The target was an HTH crp-type domain-containing protein from Streptomycetaceae.

Target sequence: MMLYSSTALWSILPDLDLPPATMRVLARLQSVQQPGGLIVESQVDMAGALGLSQVTVSRSMRTLRERNLVIGPRGAKRLHPLIAGYASSEDYERAAIEAVRRDDIPDITVPLYVQPPPRVGHAPPLSAVS

Starting nanobody sequence: QVQLAETGGGLVQPGGARTLSCAASESISSFLGLGWYRQAPGKPRELVAEITRSFTTEYGDSLKGRFTISRDNAANTVNLQMNNLAPEDTALYYCNALLIRGFRLYRYWGQGTQVTVSS

This is the structural model for those sequences.
């Protein structure tokens, strides 16, 4: 089964500064995800597949959550919408639009990212409209 | 920084039609989504219509069949055809753009254009 994904993960990967084991866990999540980034593989099975201790996998998952690379409640963990795989490019677009509309999907934390000069994102002025 | 400029607002009679247009300050061909929202005084802003880069459309629940959104990447515009307008459609209509830059999602708004449906 083939999933569509953007190149966003690859564009930030050099700046994520992830420990090597955490990189292996992230790669595993990318490889076993269900459409939309849904993660159903247990940490026990992931540890077995990677030859890592369960403690190492647990610590790696904590790091991924702290960076918002993995989000969602414990029973419905998923990759961030920008790095998840989808059944089609249209599904990716819908998921990204929904994330913006909900305004409750946190930005991925990229510790070594050097931000370009500021650009201004706009919302309508409150005084004229609301 | 994307600037969006709406045109086509104004006064219209009930049952009438109007086309709103939104021009962007840069190429829209890569924009993930473009759309229209509206806000009447004292009410929350609501989705009117949105069109994706793949030309998939979505409309607000009460607006199906009366409004049509289209996207012209060559002209750098998104248009909203509004038909059979009613006083309930009176609102400030905003153009909205959604795009990804790097690893972040960005949302930009126009200043809005007023549509007033007089009884």
């Amino acid at each position: 089964m083939m999933l569509y994904s953007s190149t966003a993960l690859w564009s930030i990967l050099p700046d994520l500064d992830l420990p090597p084991a955490t990189m292996r866990v992230l790669a595993r999540l990318q490889s076993v995800q269900q459409p939309g980034g849904l993660i159903v593989e247990s940490q026990v099975d992931m540890a077995g597949a990677l030859g890592l201790s369960q403690v190492t996998v647990s610590r790696s998952m904590r790091t991924l959550r702290e960076r918002n690379l993995v989000i969602g409640p414990r029973g419905a963990k998923r990759l961030h919408p920008l790095i998840a795989g989808y059944a089609s490019s249209e599904d990716y677009e819908r998921a990204a639009i929904e994330a913006v509309r909900r305004d409750d999907i946190p930005d991925i934390t990229v510790p070594l990212y050097v931000q370009p000069p500021p650009r201004v994102g706009h919302a309508p002025p409150l005084s004229a409209v609301s | 920084q994307v600037q969006l400029a709406e045109t086509g607002g104004g006064l219209v009679q009930p049952g009438g039609a109007r086309t709103l247009s939104c021009a962007a300050s840069e190429s829209i061909s890569s924009f993930l989504g473009l759309g229209w929202y509206r806000q009447a005084p004292g009410k929350p802003r609501e989705l009117v219509a949105e069109i994706t880069r793949s030309f998939t459309t979505e409309y607000g629940d009460s607006l199906k069949g009366r409004f049509t959104i289209s996207r012209d990447n060559a002209a750098n515009t998104v248009n909203l055809q509004m038909n059979n307008l009613a006083p309930e459609d009176t609102a400030l209509y905003y153009c909205n753009a959604l795009l990804i830059r790097g690893f972040r999602l960005y949302r930009y708004w126009g200043q809005g254009t007023q549509v007033t449906v007089s009884s």

Every structure and binding outcome here was computed, with no affinity measurement behind it.

The first design changed Thr52 to Ser in the binder's CDR2 (numbering runs sequentially along each chain). The threonine had hydrogen-bonded to target Glu93 and rested against Ile97. The calculation favored the mutation, making this the running best. Serine kept the hydrogen bond and left Ile97. The pose shifted, costing binder Arg53 its salt bridge but giving CDR3 hydrogen bonds to target Asp107 and Arg101, so the benefit may have come from the repositioning.

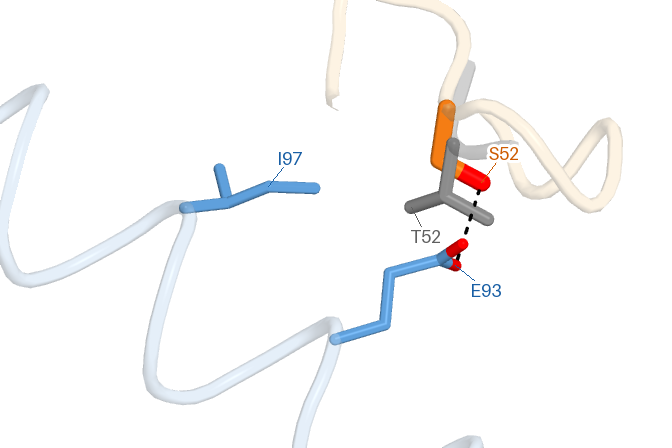
Thr52 to Ser, with the old side chain gray, the new one orange, and target Glu93 and Ile97 blue. Each close-up shows one of several predicted models, with close polar atoms joined by dashes; only those that persist from model to model count as bonds in the text.

On that background came Ile100 to Gln in CDR3, where the isoleucine had touched target Leu82. This was a predicted gain and was carried forward. Glutamine stayed against Leu82 and hydrogen-bonded to target Ser6 and Tyr92, suggesting that an amide suited this partly polar spot. As the pose moved again, binder Tyr37 also reached target Arg101.

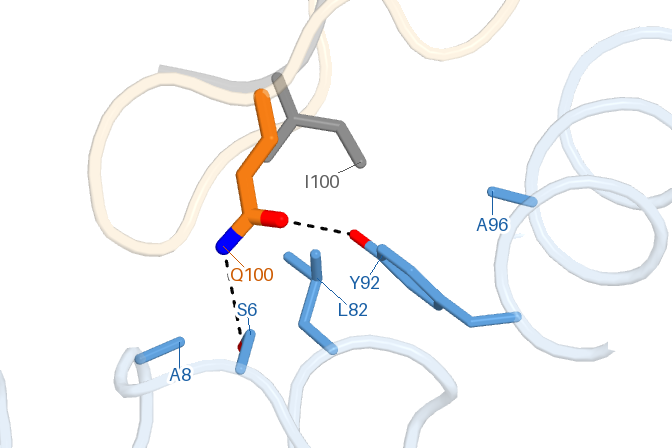
Ile100 to Gln, with target Ser6, Leu82 and Tyr92.

The next design paired Leu32 to Asn in CDR1 with Arg104 to Tyr in CDR3. The leucine had lain against target Tyr92, the arginine against target Ala128. The calculation strongly disfavored the pair. The binder could no longer be placed reliably, so there were no contacts to explain the result or tell which mutation mattered.

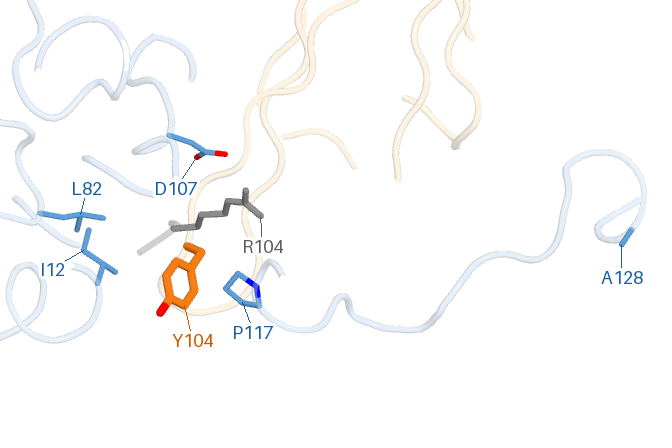
Arg104 to Tyr, with target Asp107, Pro117 and Ala128.

Two CDR3 mutations followed, Phe103 to Leu and Tyr106 to Gln. The phenylalanine had covered target Ile12, Val110 and Tyr113, while the tyrosine only grazed target Ser127 and Ala128. The result was a predicted loss. In a shifted pose, leucine retained only Ile12, and glutamine just brushed target Pro118. Poorer coverage of the hydrophobic patch was a plausible cause, though neither mutation was tested alone.

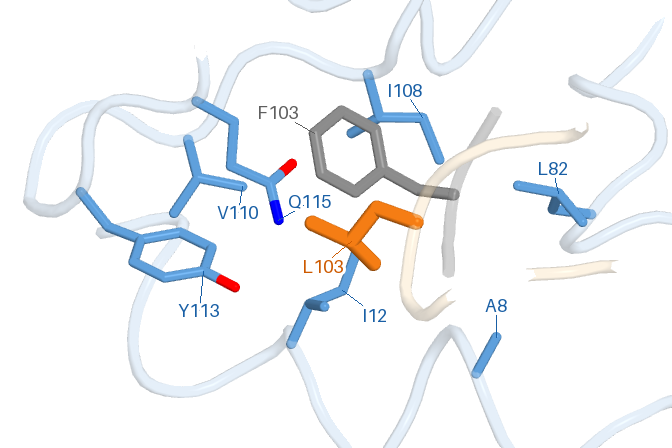
Phe103 to Leu, with target Ile12, Val110 and Tyr113.

Back on the running best, Phe103 to Ile replaced the same ring, which spanned target Ile12, Val110 and Tyr113. It was disfavored by the calculation. Isoleucine held Ile12 and found target Ala8 and Ile108, but gave up Val110 and Tyr113. Hydrophobic character alone apparently could not replace the ring's reach and flat face.

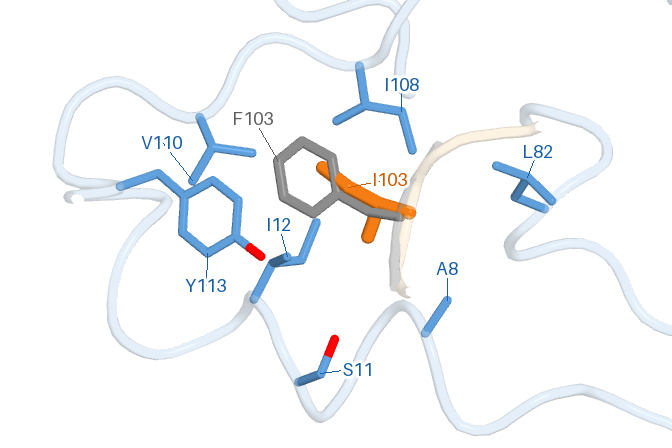
Phe103 to Ile, with target Ala8, Ile12, Ile108, Val110 and Tyr113.

Phe103 to Asn then put a small amide where the ring had met those same target residues. The predicted loss was large. Asparagine touched only Ile12, and a salt bridge from binder Arg104 to target Asp107 did not make up the difference. A polar group probably paid to shed its water here while getting little back from a nonpolar surface.

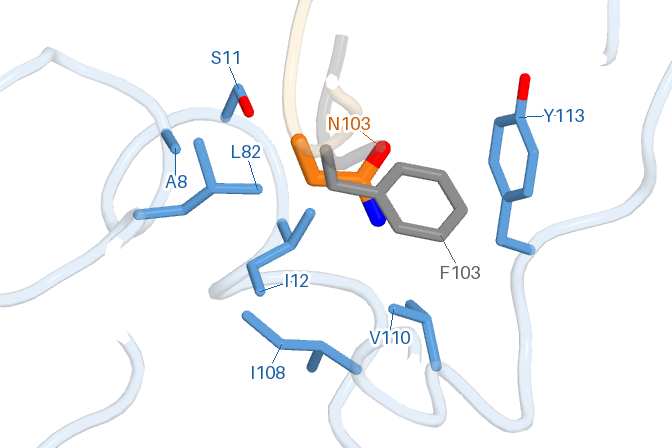
Phe103 to Asn, with target Ile12, Val110 and Tyr113.

In CDR1, Leu32 to Met exchanged the branched side chain beside target Tyr92 for a longer, unbranched one. The calculation disfavored it. Methionine kept Tyr92 and added target Glu93 and Ala96, while binder Leu98 lost its own contact with Ala96. The two side chains may have competed for space, but the contacts gave no clear explanation.

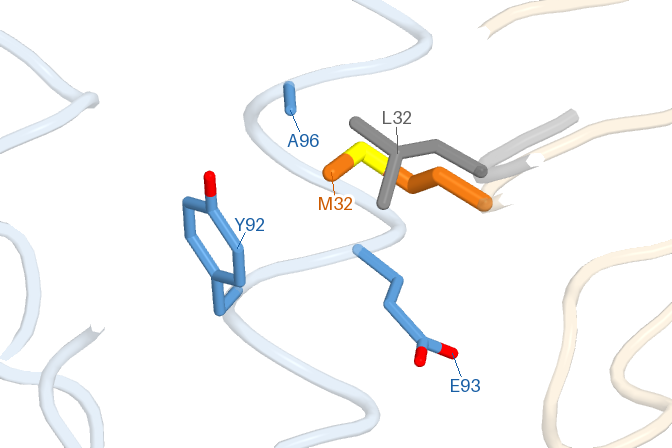
Leu32 to Met, with target Tyr92, Glu93 and Ala96.

Another design combined Ser54 to Asn in CDR2 with Phe103 to Val. The serine had touched target Glu90 and hydrogen-bonded to Glu93 through both backbone and side chain; the phenylalanine had occupied its usual patch. Together they gave a large predicted loss. Asparagine lost the backbone bond, and valine met target Ala8, Ile12 and Ile108 without reaching Val110 or Tyr113. The pose also shifted, separating binder Tyr37 from target Arg101. Either mutation, or both, could have been responsible.

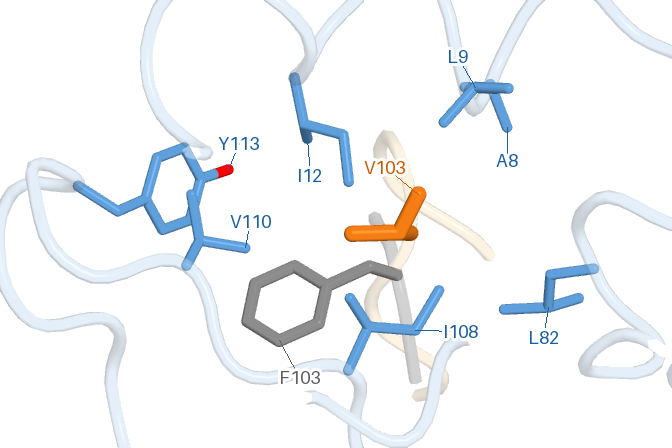
Phe103 to Val, with target Ala8, Ile12, Ile108, Val110 and Tyr113.

Next were Leu98 to Lys and Tyr106 to Arg, both in CDR3. The leucine had sat against target Ala96, Ile97 and Val100, and the tyrosine had skimmed target Ser127 and Ala128. Favored by the calculation, this became the running best. Arg106 formed a salt bridge with target Asp107, and binder Arg107 gained one with target Asp103. Lys98 kept Ile97 and Val100, although its charge lay near target Arg101. The new salt bridges may have outweighed that repulsion, but neither mutation could be credited separately.

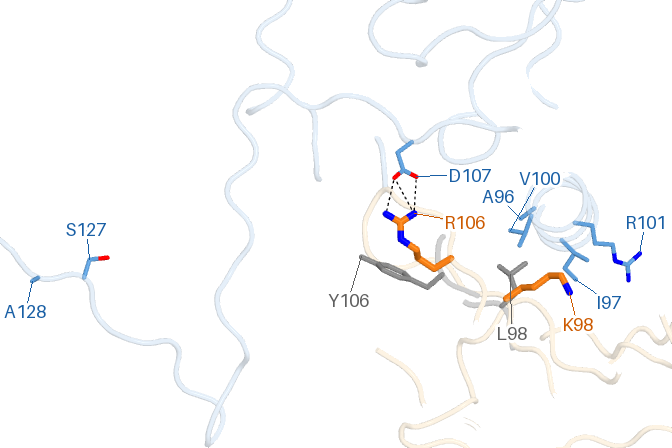
Leu98 to Lys and Tyr106 to Arg, with target Ile97, Val100, Arg101 and Asp107.

From there, Arg53 to Tyr in CDR2 was joined with Gln100 to Asn. In the running best, the arginine again formed a salt bridge with target Glu93, while the glutamine touched target Leu82 and hydrogen-bonded to Tyr92. This design was strongly disfavored by the calculation. The new residues still touched Glu93 and Leu82, but both polar links vanished, and in the shifted pose binder Phe103 left target Val110 and Tyr113. Those links may have helped hold the binder in register.

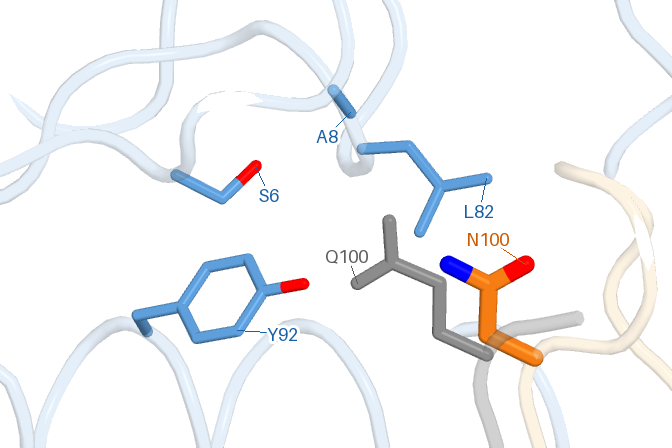
Gln100 to Asn, with target Ser6, Leu82 and Tyr92.

Ser52 to Leu came together with Leu105 to Trp in CDR3. The serine had hydrogen-bonded to target Glu93, and Leu105 had nestled against target Leu82 and Val100. A predicted loss followed. Tryptophan spread over a wider surface, including target His80, Pro81 and Ala99, and hydrogen-bonded to Tyr92. However, Leu52 had no hydroxyl to offer Glu93, and binder Arg106 lost its salt bridge to target Asp107. The added surface perhaps could not repay those polar losses.

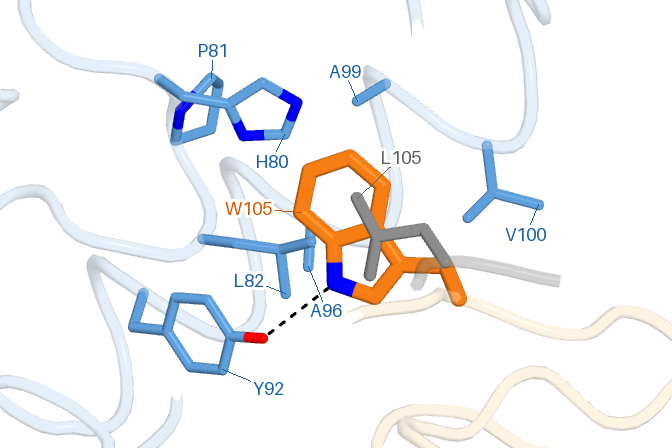
Leu105 to Trp, with target His80, Leu82, Tyr92 and Val100.

The following design carried Arg53 to His and Arg107 to Pro. Arg53 had paired with target Glu93; Arg107, in CDR3, had paired with target Asp103 and both touched Val100 and hydrogen-bonded to its backbone. The calculation disfavored the combination. Histidine made a hydrogen bond to Glu93, and proline kept only the nonpolar contact with Val100. Removing positive charges that faced acidic residues was the likely cost, though its division between the mutations was unknown.

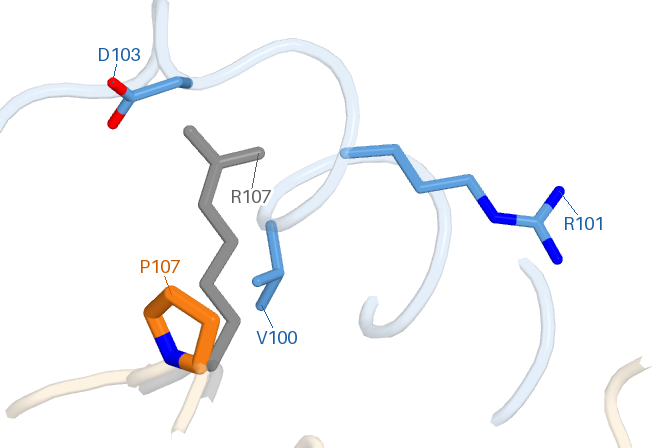
Arg107 to Pro, with target Val100, Arg101 and Asp103.

Gly33 to Trp added a side chain in CDR1, where glycine had made only glancing contact with target Ile97. It brought a large predicted loss. Tryptophan lay across target Glu93, Arg94 and Ile97 and bonded to the Glu93 backbone, while binder Arg107 lost some contact with target Asp103. These contacts did not explain so large an effect; crowding, or a loop shape that needed glycine, might have.

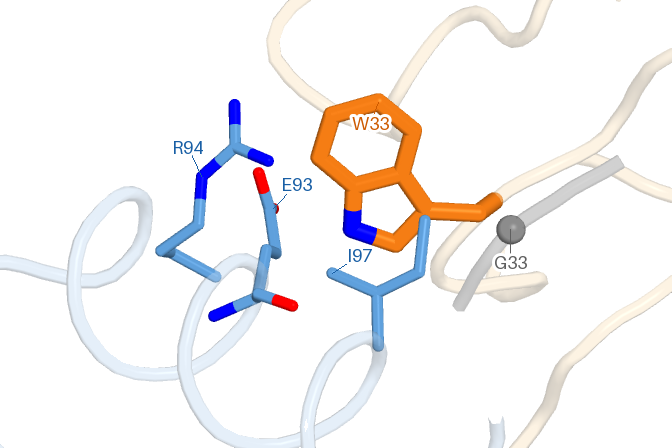
Gly33 to Trp, with target Glu93, Arg94 and Ile97.

Ser54 to Met altered the CDR2 residue whose backbone and hydroxyl had both hydrogen-bonded to target Glu93. The mutation was disfavored by the calculation. Methionine leaned on target Glu90 and Glu93 but made neither bond, suggesting that nonpolar contact was a poor substitute beside these carboxylates.

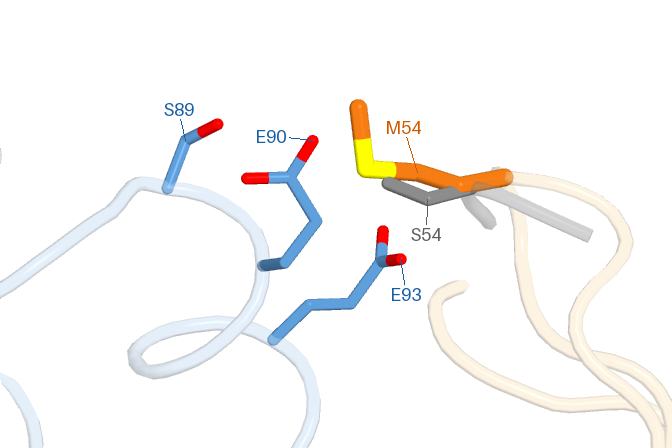
Ser54 to Met, with target Ser89, Glu90 and Glu93.

Ser54 to Pro placed a cyclic residue at that same hydrogen-bonding position beside target Glu93. This too was a predicted loss. Proline, which has neither a backbone NH nor a hydroxyl, touched only target Glu90, and binder Ser52 also lost its bond to Glu93. Missing hydrogen-bond donors again seemed the likely reason.

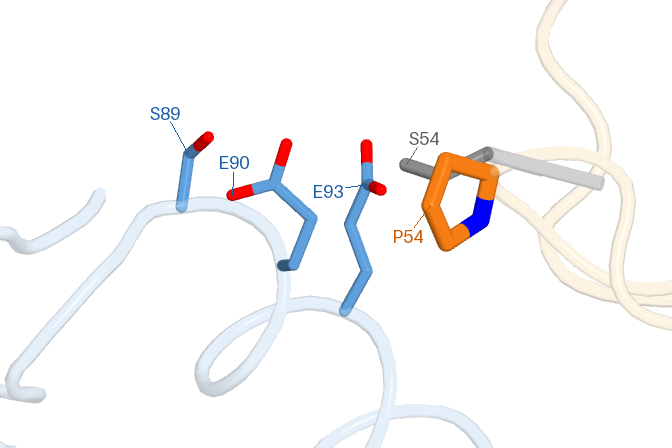
Ser54 to Pro, with target Ser89, Glu90 and Glu93.

The best design overall carried Thr52 to Ser, Ile100 to Gln, Leu98 to Lys and Tyr106 to Arg. It showed a large predicted gain over the start, and its interface was modelled with confidence.

Final nanobody sequence: QVQLAETGGGLVQPGGARTLSCAASESISSFLGLGWYRQAPGKPRELVAEISRSFTTEYGDSLKGRFTISRDNAANTVNLQMNNLAPEDTALYYCNAKLQRGFRLRRYWGQGTQVTVSS

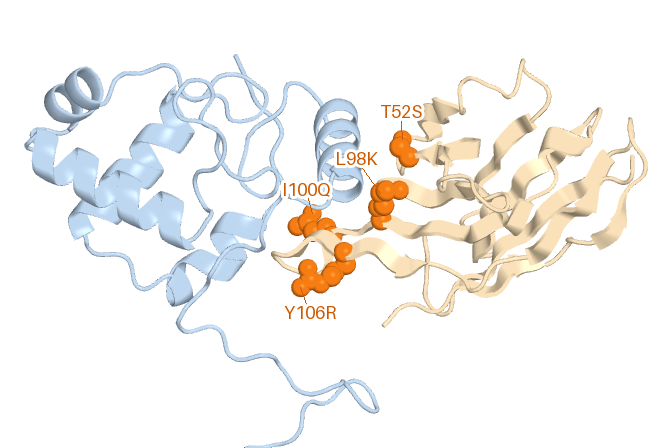
The whole final complex, with the target pale blue, the binder pale orange, and side chains that differ from the start as orange spheres.

So what did this target want from a binder? The predictions favored CDR2 gathering around target Glu93, with small hydrogen-bond donors at binder positions 52 and 54 and arginine at 53. In CDR3, they favored an aromatic ring at 103 spanning target Ile12, Val110 and Tyr113, glutamine at 100 reaching target Tyr92, and leucine at 105 against target Leu82 and Val100. The preferred design also matched charges: binder Arg106 and Arg107 met target Asp107 and Asp103, while binder Glu50 and Glu58 met target Arg101. Binder Lys98 lay along target Ile97 and Val100. The evidence for positions 53, 98 and 105 to 107 came only from paired mutations, and the glutamates were never varied.

The predictions argued against smaller or polar residues at binder position 103, giving up the hydrogen bonds at 54, methionine at 32 and tryptophan at 33. Larger side chains often touched more of the target without bringing any predicted gain.